User: I have a minibinder for the bacillithiol system redox-active protein YtxJ. How does the starting design sit on it?

Target: MSFFKNIFSGSENQNDSSSKMDWNNLTDLGQLNEIMTLSNEKPVAIFKHSTRCSVSRMALKQFENEFDSSDKVTPYFLDLIAYREVSNEIANRFGVQHQSPQLLLIKDGKAIYNASHSDIDATVLKTKV

Starting design: SEEFVREALKAFAEARKFYAENGELERYLLYPLHFIILVEQGMEEQARRQFEKFMRKYLALRQ

Predicted complex (target, then binder):
């Protein structure tokens, strides 16, 4: 186990395309209406992240490290601990059971794909857009 | 299971040598850490999926 600690402590060694992600922060209910509208022209990905959970942190870092589809999908970030009301509305509005972490793909105002935990994979997302 | 975890860690260690020798250690970095955290959280099925995803990518790089 000890050689894995160097990987964890070396998070500053990032120099891949994920360090170039421009997340749009999702922080209020009005933005969901904007996302639904924007998704008519370009799909929107919503990454729901739990700041209390190391599984969620690792999923986020792995997604950021592998994501290179900004030309085809607009990424939004939700801190689901800080903005529980928004997280609850996502489940209600899009009819997707809440999971943490969770990635949703919104197109034409509908969630056409979602994944949670280990199923979150930026290369799979790329095949959906 | 303990045997699965032991086998997975051995595979990660072998893969680390490959990535280091080919100057691509950064492509490797997060997979074993993510796996260990899932194991520590008792999420064995999720850990297995993470390991299988890694192995597919690693083996594709080796041929």

Advisor: The binder's second helix lies against a helical stretch of the target, from Ser54 to Glu66, and also touches target Phe4, Ile7 and Phe8. Its third helix makes largely polar contacts with the target loop from His117 to Asp121. All structures and outcomes here come from prediction, not measurement, and real binding may differ.

User: Estimate whether L30Q with L38K improves, impairs or maintains binding.

Advisor: The pair likely impairs it. Binder Leu30 and Leu38, both in the second helix, rest on target Lys61 and Val55 respectively, and the variant has no reliable placement. Losing nonpolar packing is a plausible cause, but neither substitution can be singled out.

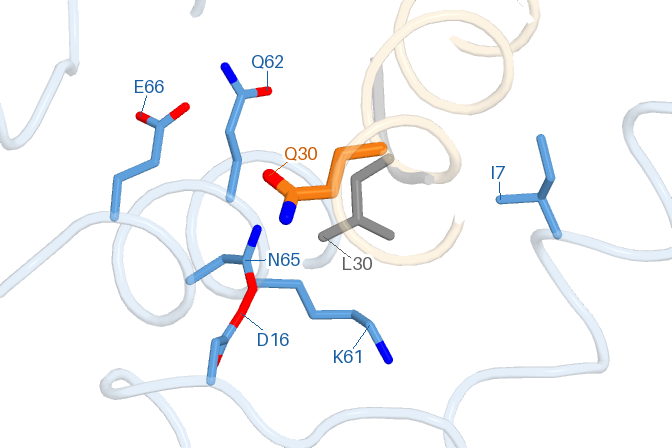
L30Q laid onto the earlier pose near target Lys61, Gln62 and Asn65, with the old side chain gray, the new one orange and target residues blue. These views use one predicted model apiece and draw its polar contacts as dashes; the description keeps to bonds found in a majority of the models.

User: Does the variant with F12I and L30Q outperform the best design so far?

Advisor: No, it is predicted to underperform. Binder Phe12, in the first helix, has no consistent contact with the target, and the variant's pose is uncertain. Both setbacks share L30Q, which casts suspicion on glutamine there without isolating it.

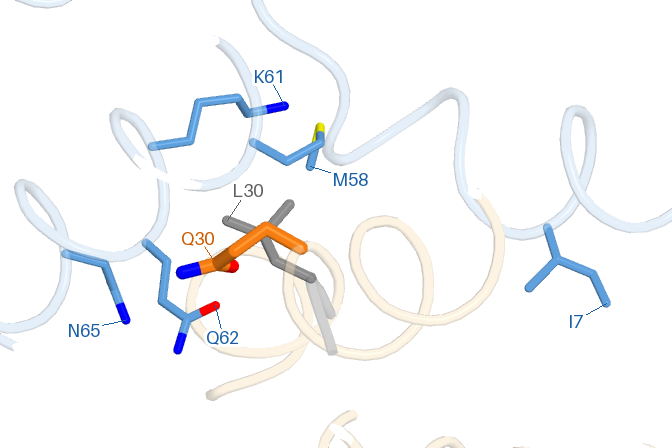
L30Q beside target Met58, Lys61 and Gln62.

User: Tell me plainly whether L33K helps or harms binding.

Advisor: Neither, really, in the prediction. Binder Leu33, in the second helix, touches target Phe8 and Met58. The lysine variant cannot be placed with confidence, so contacts do not explain the tolerance.

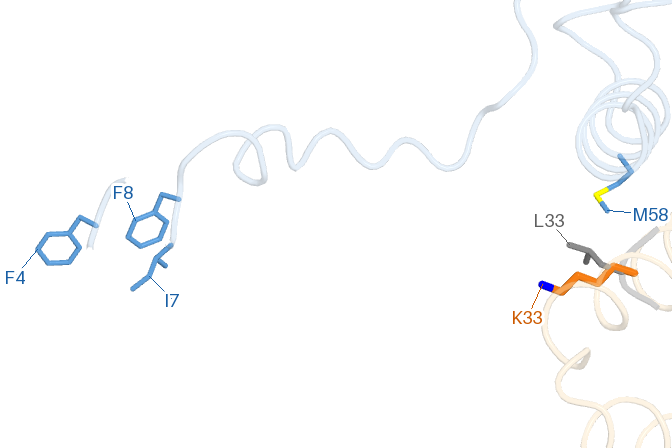
L33K with target Phe4, Ile7, Phe8 and Met58.

User: Would A13H be a step backward?

Advisor: No, the prediction is more like standing still. Neither side chain at this first-helix position holds a contact with the target. The pose shifts and binder Ile36 leaves target Phe4, at no apparent cost.

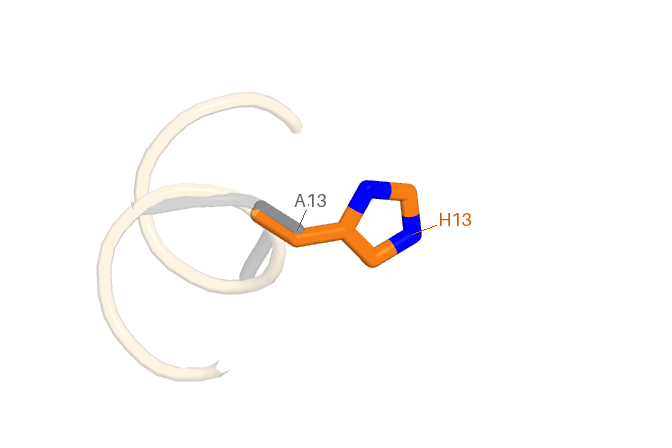
A13H with the old binder laid onto the new pose and no target residue near enough to draw.

User: How does L38M stack up against the best design so far?

Advisor: Roughly level in predicted binding. Methionine keeps the nonpolar character of binder Leu38, which may suit target Val55, but the pose is too uncertain to say that this contact survives.

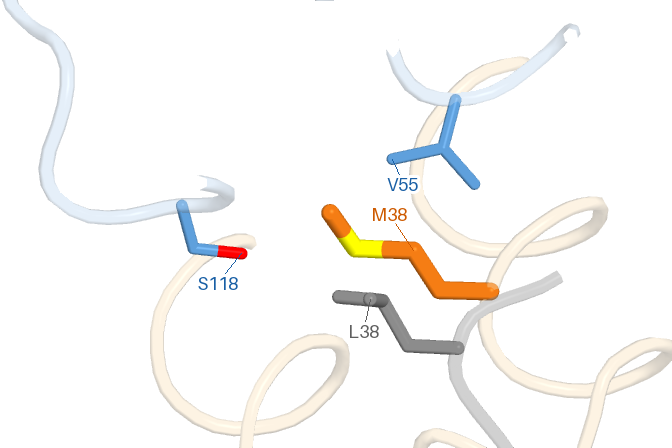
L38M near target Val55 and Ser118.

User: Is H34E likely to improve, impair or maintain binding?

Advisor: It is expected to impair it. Binder His34, in the second helix, lies against target Met58 and Ala59 and hydrogen-bonds to Gln62. No dependable pose emerges with glutamate, whose charge may be costly to bury against that nonpolar patch.

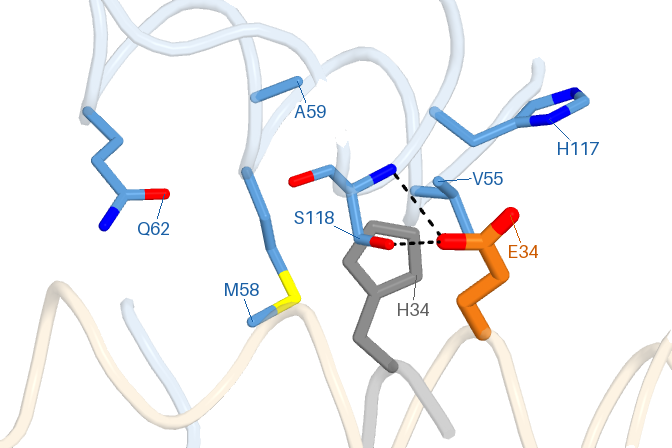
H34E among target Val55, Met58, Ala59 and Gln62.

User: Is it fair to say that H34I with Q50W outperforms the best design so far?

Advisor: No, its computed binding is worse. Binder His34 and third-helix Gln50 both hydrogen-bond to target Gln62. Isoleucine's side chain cannot do that, and tryptophan may crowd the site, but with paired changes and an unsettled pose the cause stays open.

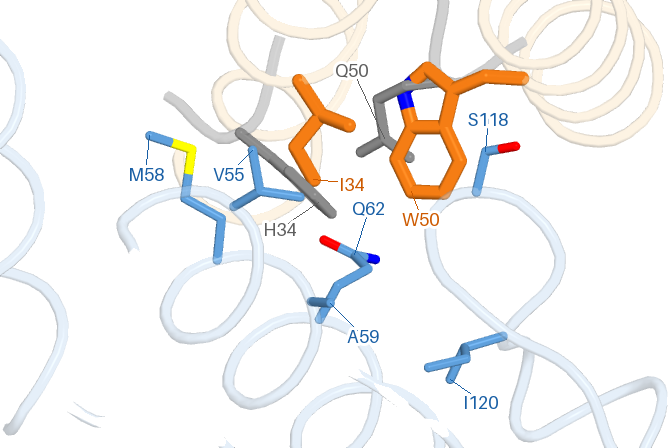
H34I and Q50W near target Met58, Gln62 and Ile120.

User: Does K57Y help or harm?

Advisor: It harms predicted binding. Binder Lys57, in the third helix, forms salt bridges with target Glu66 and Asp121. The variant lacks a reliable pose, perhaps because neutral tyrosine cannot replace that attraction.

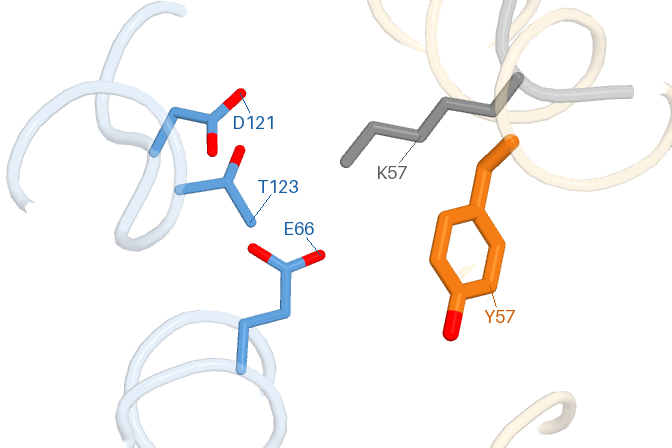
K57Y with target Glu66, Asp121 and Thr123.

User: Would Q46S set the binder back?

Advisor: No, it is expected to hold its ground. Binder Gln46, in the third helix, leans on target His117 and Ser118 and hydrogen-bonds to the latter. Serine keeps only the bond from its own backbone to Ser118, while binder Lys57 gains a hydrogen bond to target Thr123. The glutamine side chain therefore seems dispensable.

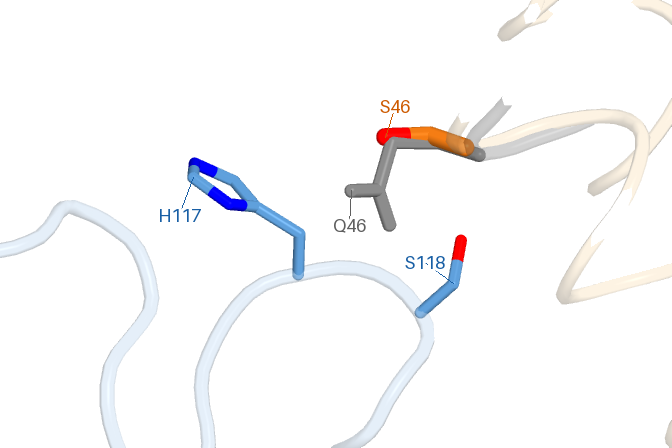
Q46S beside target His117 and Ser118.

User: How does I37K compare with the best design so far?

Advisor: About even, as modelled. Binder Ile37, in the second helix, touches target Ser54, Val55 and Met58. Lysine retains only Met58, presumably through its hydrocarbon stem. Elsewhere, binder Leu30 reaches target Asn65 and binder Ile36 loses target Phe4.

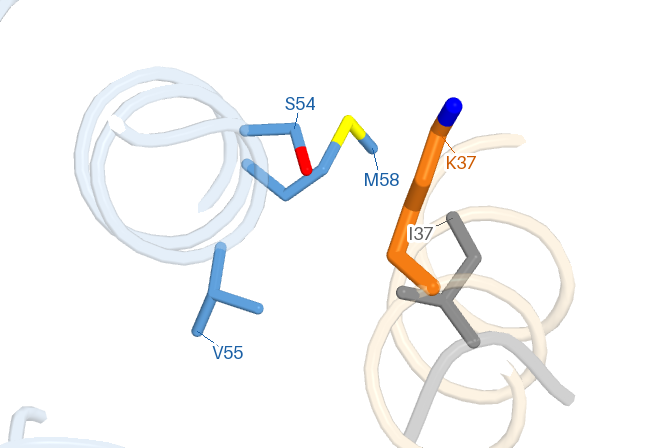
I37K near target Ser54, Val55 and Met58.

User: Estimate what I37E does to binding.

Advisor: It likely maintains it. Binder Glu37 stays against target Ser54 and Val55, hydrogen-bonds to Ser54 and forms a salt bridge with target Lys5, as does binder Glu40. Binder positions 33 and 37 both lose target Met58, however, so gains and losses may cancel.

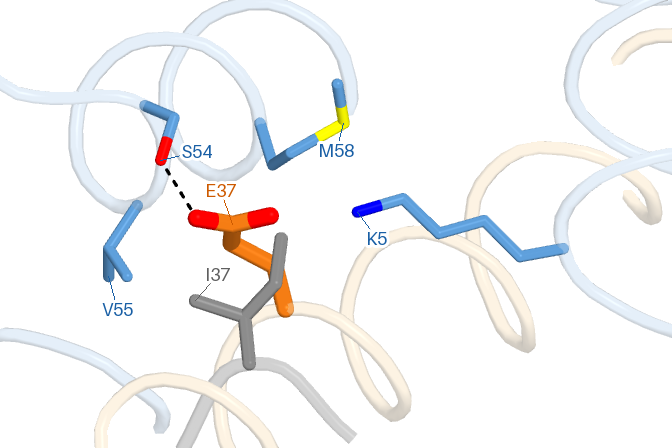
I37E with target Lys5, Ser54, Val55 and Met58.

User: Does Y31R outperform the best design so far?

Advisor: No, it falls short in the prediction. Binder Tyr31, in the second helix, rests on target Gln62 and hydrogen-bonds to Glu66. Arginine could in principle pair with that glutamate, yet it yields no trustworthy pose, suggesting that the ring's fit matters.

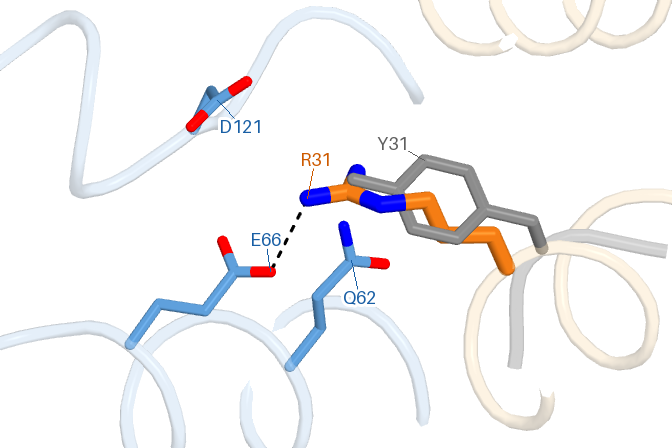
Y31R beside target Gln62, Glu66 and Asp121.

User: Plainly, does R16K help or harm?

Advisor: Neither is predicted, so the starting design remains the best so far. Binder Arg16, in the first helix, only grazes target Phe3. Keeping the charge at such a peripheral site plausibly changes little, though the variant's placement is uncertain.

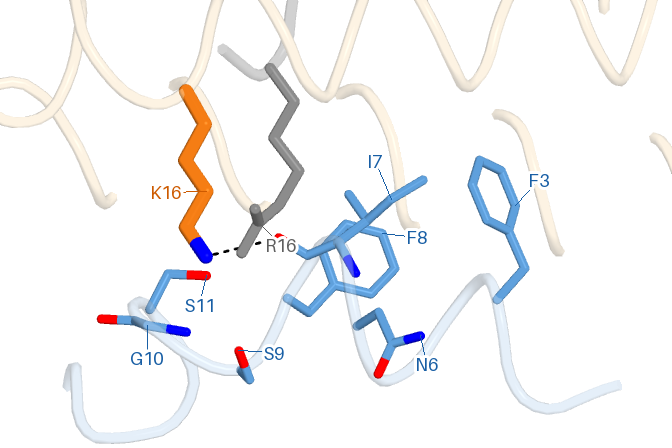
R16K near target Phe3, Asn6 and Ile7.

User: Would H34F be a step backward?

Advisor: No, it is a predicted step forward, and it is carried into the next round. Binder Phe34 gives up histidine's hydrogen bond to target Gln62 but packs against Val55, Met58, Ala59, Gln62 and Ser118. Binder Leu38 also reaches target Ser118, while binder Gln46 loses its side-chain bonds there. The larger, nonpolar ring seems to fill the space between the target's helix and loop better.

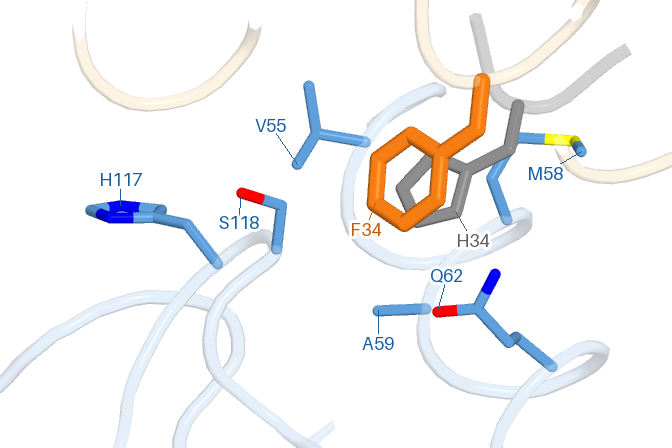
H34F among target Val55, Met58, Ala59, Gln62 and Ser118.

User: How does L30I with L33K stack up against that design?

Advisor: Ahead of it in predicted binding, and both are kept. Binder Ile30 touches target Met58, Lys61 and Gln62, as leucine does in the Phe34 design, and binder Lys33 retains Met58. Binder Gln46 regains its bonds to target Ser118. The unchanged partners leave the gain largely unexplained. L33K alone is neutral in the starting design, but that background differs, so the credit belongs to the pair.

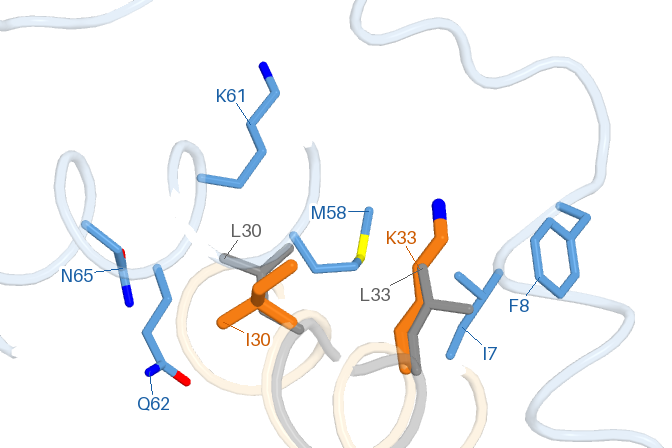
L30I and L33K near target Met58, Lys61 and Gln62, with the old binder laid onto the new pose.

User: Estimate whether P32D improves, impairs or maintains binding.

Advisor: It likely improves it, giving the new best design so far. Neither residue at binder position 32 steadily touches the target in this background. Proline lacks the backbone amide hydrogen used in helical bonding, so replacing it may let the second helix settle. Binder Arg27 and Ile30 now meet target Asn65, and binder Tyr31 packs against target Glu66, although Ile30 loses target Met58 and binder Leu38 loses target Ser118.

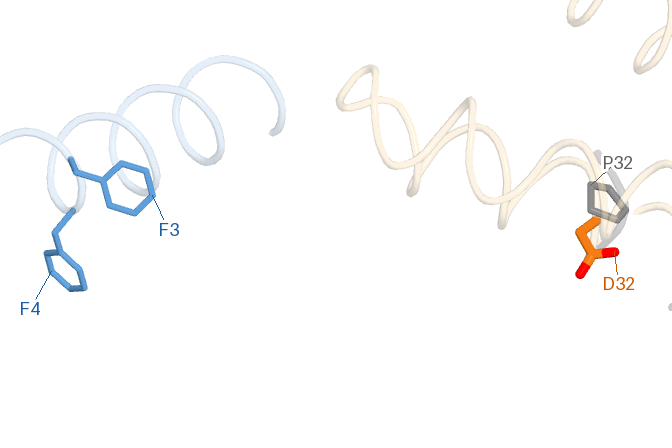
P32D with target Phe3 and Phe4.

User: Does D32K outperform that design?

Advisor: Yes, in the prediction, so lysine replaces aspartate. It too has no lasting contact with the target. Binder Arg27 trades its hydrogen bonds to target Asn65 for a salt bridge with Glu66, binder Leu38 returns to target Ser118, and binder Lys53 meets target Gln62. The benefit looks indirect, perhaps because lysine favors a helix more than aspartate or proline does.

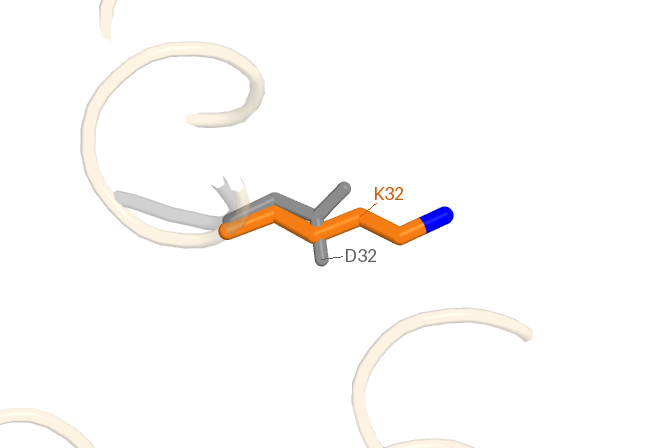
D32K, with no target residue close enough to show.

User: Tell me whether R27L with L38M helps or harms.

Advisor: The pair greatly harms predicted binding and is dropped. In the second helix, binder Leu27 touches target Asn65 but cannot keep arginine's salt bridge to Glu66. Binder Met38 retains target Ser118 and loses Val55. The pose shifts, and binder Ile37 comes off target Ser54 and Met58. Since L38M alone is neutral in the starting design, the lost salt bridge is the likelier cause, though this round does not isolate it.

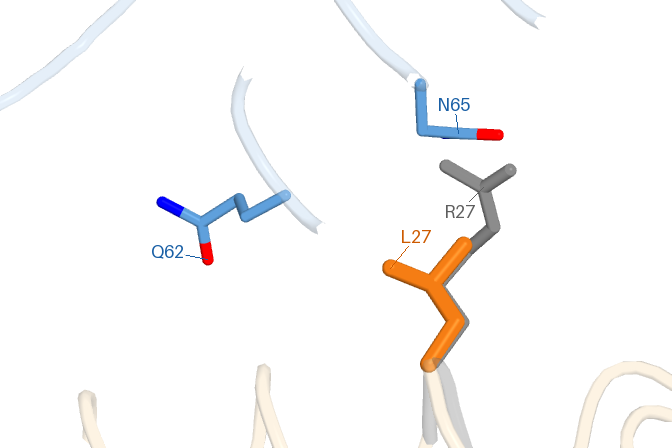
R27L near target Gln62 and Asn65, with the old binder laid onto the new pose.

User: Which design is best overall?

Advisor: It carries L30I, P32K, L33K and H34F relative to the start: SEEFVREALKAFAEARKFYAENGELERYLIYKKFFIILVEQGMEEQARRQFEKFMRKYLALRQ

Its predicted binding is far better than the starting design's, and its interface is modelled with confidence.

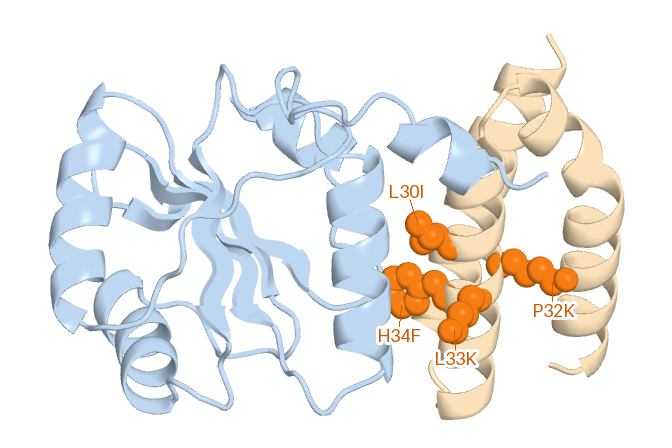
The whole final complex, with the target pale blue, the binder pale orange and the side chains changed from the start as orange spheres.

User: What does this target want from a binder?

Advisor: The predictions favor a nonpolar center with polar and positively charged edges. At the center, binder Phe34 sets an aromatic ring among target Val55, Met58, Ala59, Gln62 and Ser118, flanked by binder Ile30, Ile37 and Leu38. Binder Tyr31 supplies both a ring against target Gln62 and a hydrogen bond to Glu66, and binder Gln50 offers an amide to Gln62. At the target loop, binder Met43 touches His117, and the backbone of binder position 46 bonds to Ser118.

The target's acidic residues are best met by basic ones: binder Arg27 with target Glu66, Arg49 with Asp119, and Lys53 with Glu66 and Asp121. Binder position 32 does best with helix-friendly lysine despite making no steady contact. Position 33 accepts lysine, and in the starting design 37 tolerates either charge and 46 a smaller side chain.

The predictions argue against glutamate at binder position 34, arginine at 31 and tyrosine at 57. On the weaker evidence of paired substitutions, they also discourage glutamine at 30, lysine at 38, H34I with Q50W, and giving up Arg27.